The surface covered by the binder on this Methylosinus RNA methyltransferase was a patch of methionines and aromatic side chains, spread over strands and loops and bordered by arginines. The binder, a 63-residue miniprotein, lay against it with two helices. All structures and binding effects were computed, not measured, and may be mistaken.

Target sequence: MRGGERRPHMAYDPDLVSRLHALFAARDDVEPRRMFGGLCFLLKGNMCVAVRGDSLILRLGEEGARLAATREHVAPAILGGRVMKGWATAAPAALRSDAALAELVGLAVAFVETLQRAAADQKIPSTRRRAGAAKSTKARTTGRRKRAEG

Starting binder sequence: MSEEEEEIVEEMLEILDRIKEILMYISLRILSDPNVSPEEQRRVFRIADELNEVFDEIEEALQ

Throughout, mutations belong to the binder, and the partners they touch belong to the target.

The first candidate combined E6D, L28K and L51N. Glu6 had no steady partner, Leu28 in helix 1 rested on Met47, Met84 and Trp87, and Leu51 in helix 2 on Phe36. One would expect this variant to bind far more weakly than the start. No reliable pose emerged, plausibly because charged and polar groups are costly to bury against nonpolar surfaces.

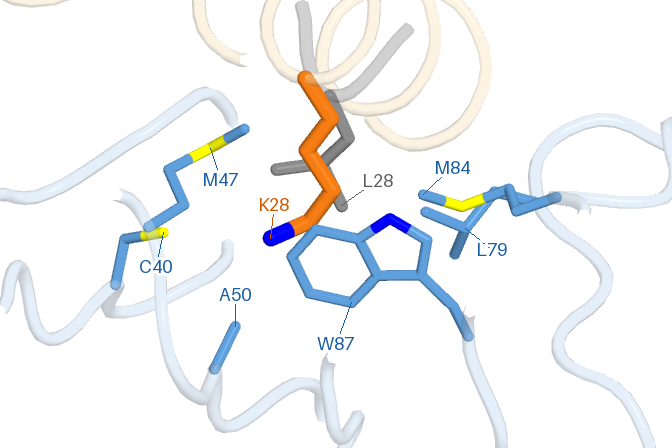
L28K beside Met47, Met84 and Trp87, with the old side chain gray, the new one orange and target residues blue. Throughout, dashed lines are the polar contacts of just the one model drawn; some don't hold up in repeat predictions, and the text doesn't count them.

E39V altered a helix 2 residue with no lasting target contact. It was predicted to leave the binder about equally potent. Valine found no partner either, and the start remained the working design.

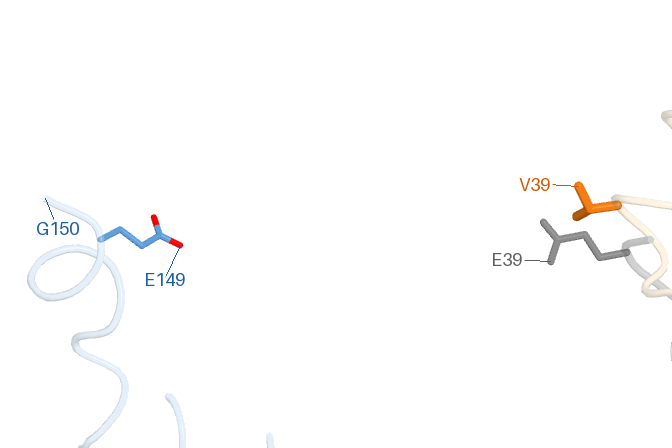
E39V with the target's Glu149 and Gly150.

Next came S37Y, N52Y and L62M. Only Asn52, in helix 2, had engaged the target, hydrogen-bonding to the backbone of Arg34 and Phe36. The binder was expected to bind much less tightly. Tyr52 lay against Met10 and Arg34 without those bonds, a possible cause, although the other mutations were not tested separately.

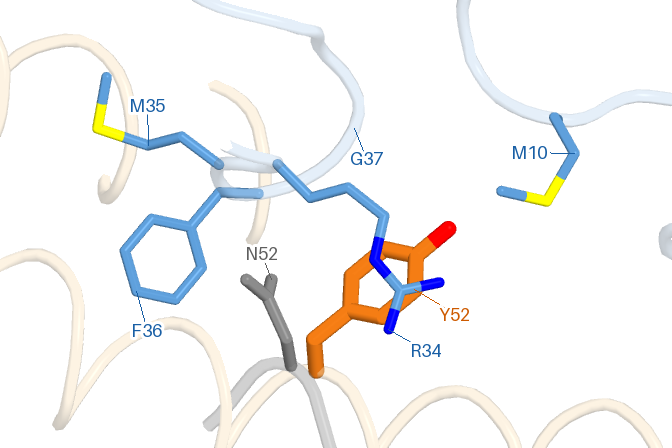
N52Y with the target's Met10, Arg34 and Phe36.

D56Q replaced the helix 2 aspartate that formed a salt bridge with Arg34. The modelled variant bound about as before. Gln56 held no steady contact, and the binder's Asn52 lost its bond to Phe36, so both interactions seemed dispensable.

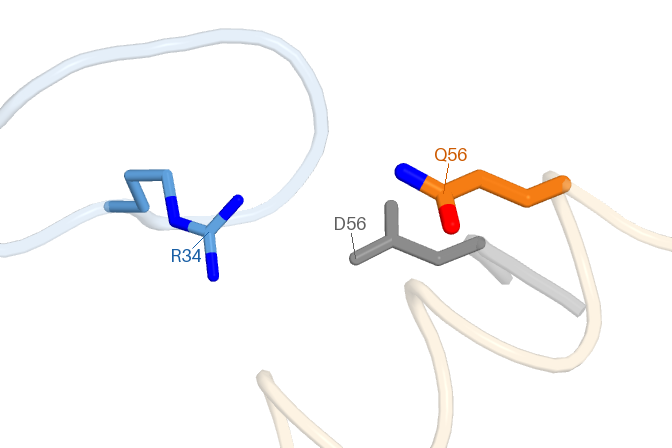
D56Q with the target's Arg34.

D56N exchanged the same bridging aspartate for a shorter amide. The binder was predicted to attach with similar firmness. The bridge again vanished, perhaps cheaply because water competes for exposed charges. Neither amide was kept.

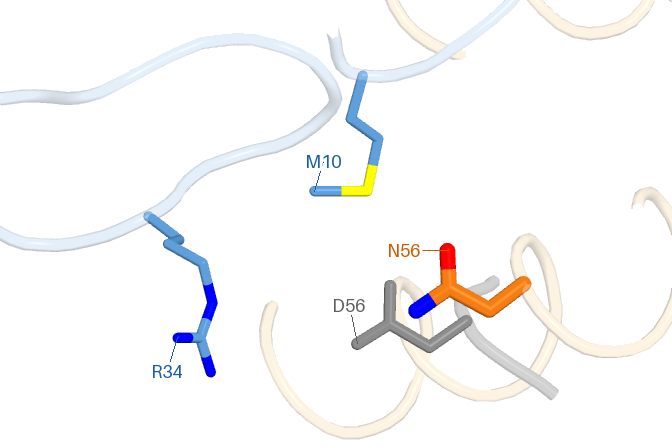
D56N with the target's Met10 and Arg34.

K20R, Y25H and E39D followed. In helix 1, Lys20 had lain on Phe36 and Gly37, and Tyr25 on Leu79, Arg82 and Met84; Glu39 was free. In the calculation, this looked like a large step down. His25 kept its neighbors and bonded to the Leu79 backbone, but Arg20 came close to the target's Arg34. Charge repulsion and the smaller, more polar ring may both have contributed.

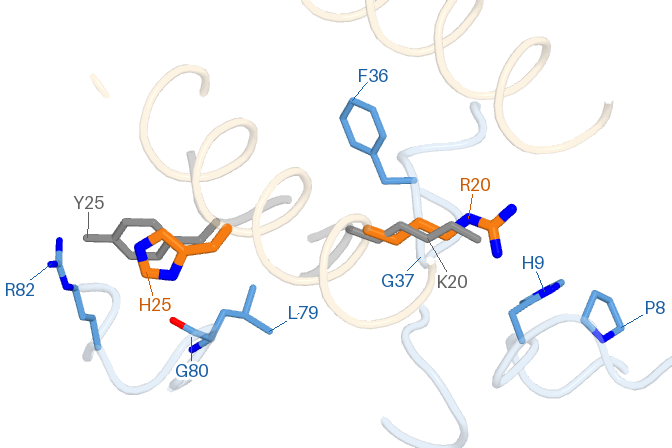
Y25H and K20R with the target's Phe36, Gly37, Leu79 and Arg82.

Another candidate joined E10P, M24Q and D56E. Glu10 had no partner, Met24 in helix 1 touched Gly38, Arg52 and Leu79, and Asp56 paired with Arg34. One would expect weaker binding than with the working design. Glu56 preserved its bridge and Gln24 hydrogen-bonded to Arg52, but the binder's Asp49 parted from Arg33. A helix-breaking proline or the loss of nonpolar methionine could have been responsible.

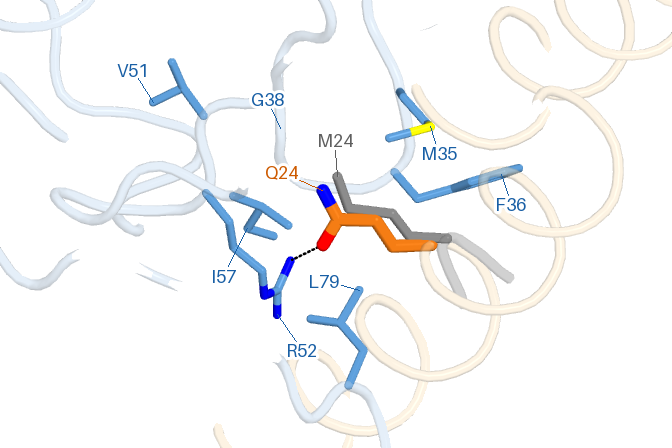
M24Q with the target's Gly38, Arg52 and Leu79.

S32T changed a helix 1 serine whose backbone hydrogen-bonded to Arg59. The mutation was predicted to make the binder more potent. In place of that bond, Thr32 nestled against Met47 and Arg59, its added methyl probably extending the nonpolar contact. This became the working design.

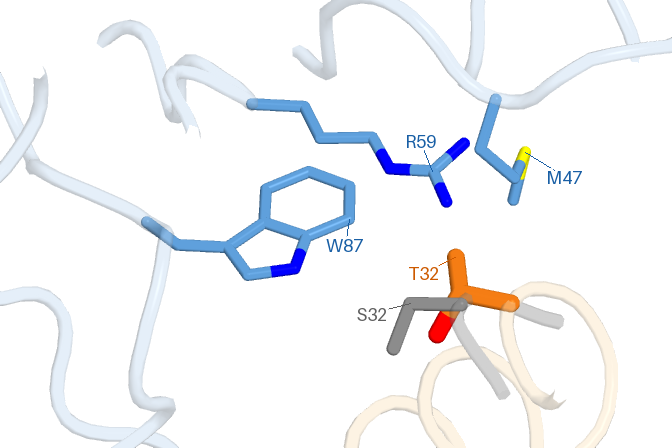
S32T with the target's Met47, Arg59 and Trp87.

To it were added S27W, R43E and N52D. Ser27 in helix 1 had touched Met35, Arg43 had no partner, and Asn52 bonded to the target backbone. The binder was expected to bind more tightly. Trp27 covered both Met35 and Phe36, Asp52 bonded to the Phe36 backbone beside Arg34, and the binder's Leu28 and Leu31 reached Met35. Fuller burial and a charge better matched to the arginine border were plausible, inseparable reasons. All three mutations entered the working design.

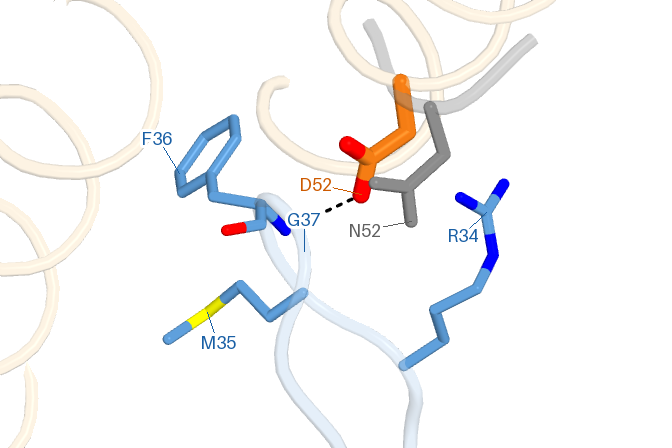
N52D with the target's Arg34, Met35 and Phe36.

E6Q neutralized a helix 1 residue outside the interface. The computed binding stayed much as before. Glutamine likewise made no steady contact and was not retained.

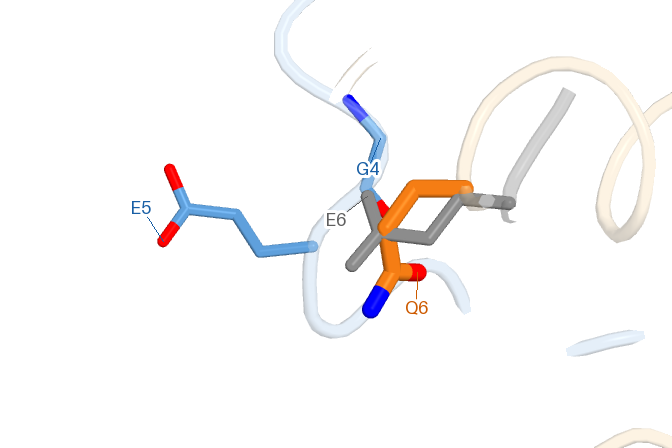
E6Q with the target's Gly4 and Glu5.

E3P, L28F and F45H came together. Glu3 was free, Leu28 sat among Met35, Met47, Met84 and Trp87, and Phe45 in helix 2 lay on Arg33, Met35 and Leu42. The binder was predicted to attach about as firmly, and the working design stood. Phe28 additionally reached Cys40, Ala50 and Leu79, while His45 hydrogen-bonded to Arg33 but left Met35 and Leu42. A gain may have offset a loss.

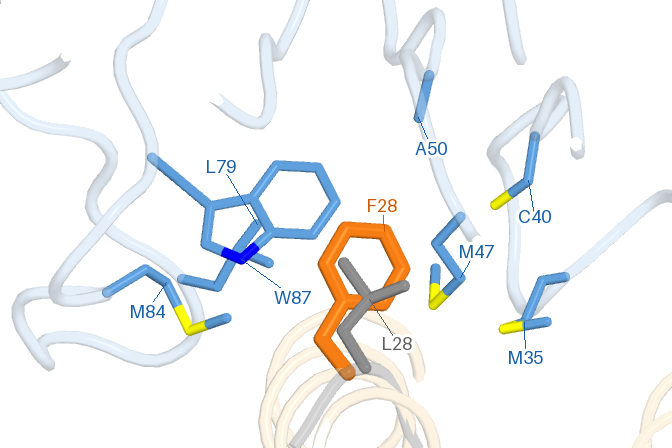
L28F with the target's Cys40, Met47, Leu79 and Trp87.

Y25V, W27F and T32D changed helix 1, where Tyr25 met Leu79, Arg82 and Met84, Trp27 met Met35 and Phe36, and Thr32 met Met47 and Arg59. By calculation, this was a marked setback. Val25 and Phe27 kept their partners with smaller side chains, whereas Asp32 only grazed Lys85 and Trp87. Reduced nonpolar coverage was a likely explanation.

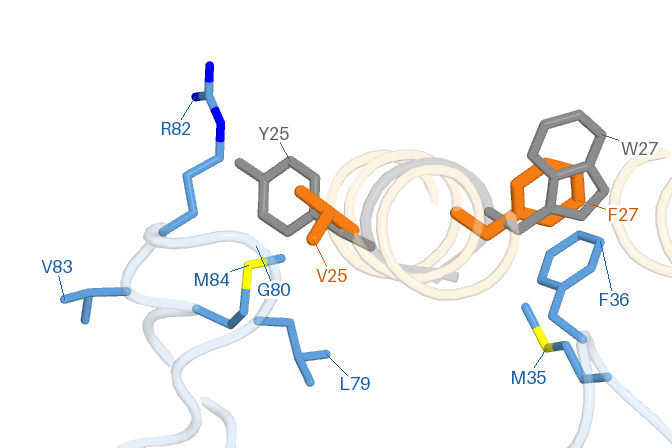
Y25V and W27F with the target's Met35, Phe36, Leu79 and Met84.

T32D recurred with E14L and M24Y. Thr32 had rested on Met47 and Arg59, Met24 on Phe36 and Leu79, and Glu14 on nothing. One would expect much weaker binding. Asp32 formed a salt bridge with Arg59 but abandoned Met47, and Tyr24 spread toward Cys40, Ala50 and Ile57. The new contacts apparently did not compensate for crowding or for a charge beside the nonpolar patch.

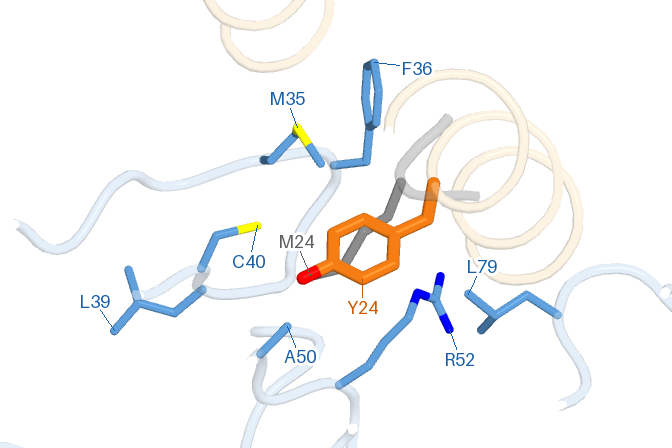
M24Y with the target's Phe36, Cys40, Ala50 and Leu79.

The next candidate carried E21G, M24S and F45I. Glu21 in helix 1 had paired with Arg52 and bonded to the Gly80 backbone, Met24 touched Phe36 and Leu79, and Phe45 touched Arg33, Met35 and Leu42. The binder was predicted to be far less potent. Gly21 kept only a backbone bond to Gly80, Ser24 bonded to Arg52, and Ile45 touched just Arg33. The smaller residues probably left the interface underfilled.

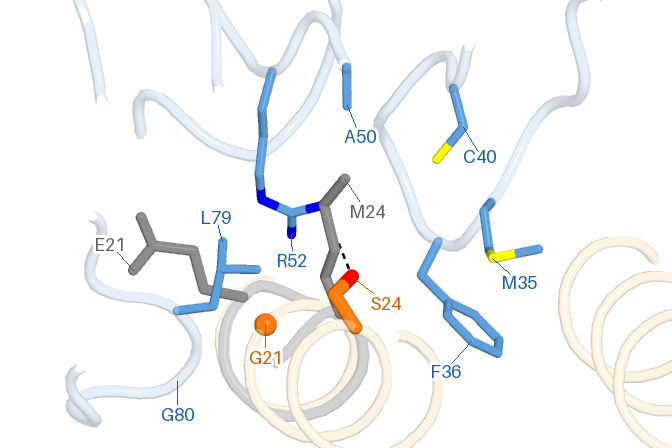
M24S and E21G with the target's Phe36, Arg52, Leu79 and Gly80.

K20F, E21Q and Y25F altered Lys20 on Phe36, Glu21 at Arg52 and Gly80, and Tyr25 on Leu79, Arg82 and Met84. The binder was expected to bind less tightly. Phe20 added Met10, Phe25 kept its neighbors, and Gln21 lost the salt bridge, while the binder's Met24 left Phe36. These contacts singled out no cause.

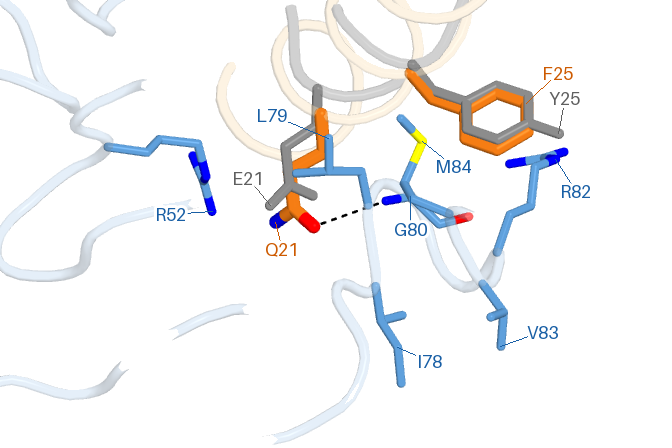
E21Q and Y25F with the target's Arg52, Leu79, Gly80 and Arg82.

E14P, W27Y and D49Q replaced the partnerless Glu14, Trp27 on Met35 and Phe36, and the helix 2 Asp49 that paired with Arg33. The modelled variant bound far more loosely. Tyr27 retained both partners, but Gln49 had none. The missing bridge, the smaller ring or a proline within helix 1 could each have mattered.

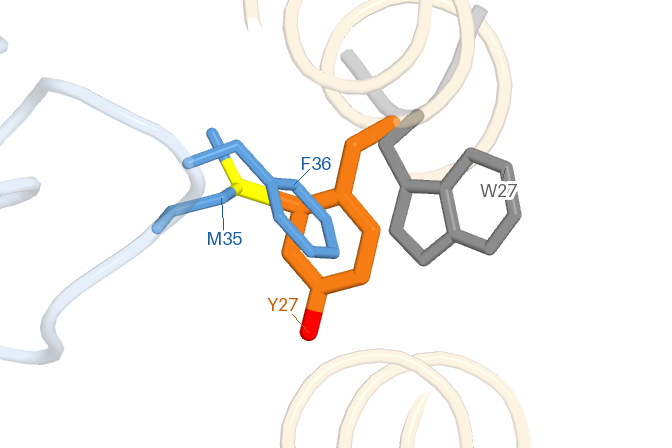
W27Y with the target's Met35 and Phe36.

E21Q returned alongside A48G and D52Q. Glu21 had engaged Arg52 and Gly80, Ala48 in helix 2 touched Phe36, and Asp52 bonded to its backbone. The binder was predicted to attach with roughly equal firmness, and the candidate was not adopted. Gln21 released Arg52 and Gly48 scarcely reached Phe36, but Gln52 bonded along the backbone from Arg34 to Phe36, possibly balancing those losses.

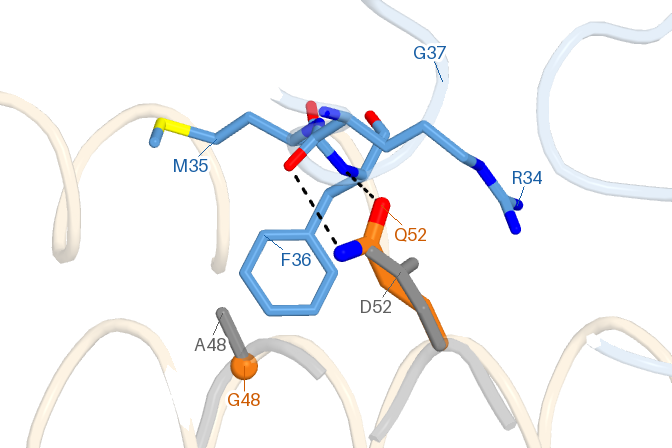
D52Q and A48G with the target's Arg34, Met35 and Phe36.

E14K, K20P and M24Q changed the free Glu14, Lys20 on Phe36, and Met24 on Phe36 and Leu79. The calculation pointed to a steep decline. The pose shifted, Gln24 traded its nonpolar contacts for a bond to Arg52, and the binder's Asp17 lost its salt bridge to that arginine. Proline probably distorted helix 1 at the interface.

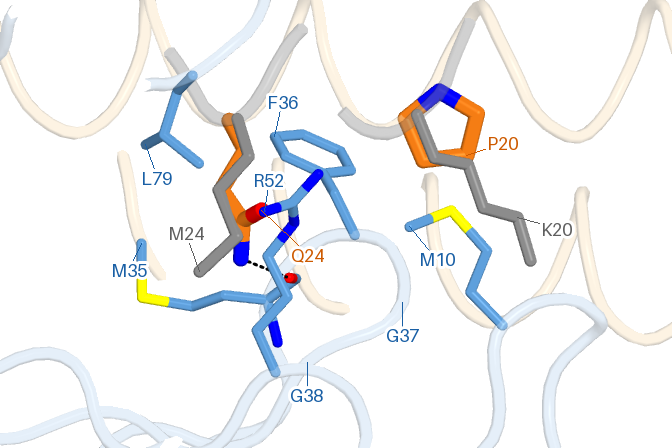
M24Q and K20P with the target's Phe36, Arg52 and Leu79.

The best design overall carried S27W, S32T, R43E and N52D. It had a confidently modelled interface and was predicted to bind far better than the start.

Final binder sequence: MSEEEEEIVEEMLEILDRIKEILMYIWLRILTDPNVSPEEQREVFRIADELDEVFDEIEEALQ

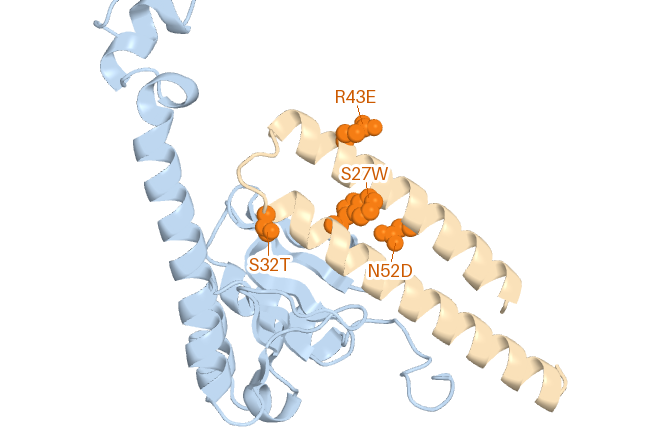
The final complex, with the target pale blue, the binder pale orange and the side chains that differ from the start as orange spheres.

The predictions favored close nonpolar coverage of the target's Met35, Phe36, Met47 and Leu79. On the binder, that meant methionine at 24, large aromatics at 25 and 27, leucine or possibly phenylalanine at 28, and leucine at 31, with Leu23, Phe45, Leu51 and Phe55 completing the cover. Threonine at 32 was the only gain traced to a single mutation.

Around this core, they favored a side chain at 52 able to hydrogen-bond to the target backbone near Phe36, and acids facing the target's arginines, although the bridges from binder positions 56 and perhaps 21 appeared expendable. Candidates fared poorly with lysine at 28, aspartate at 32, tyrosine at 52, prolines well inside helix 1, or any tested replacement of Met24. Each of these came with other mutations, so the warnings remained inferences.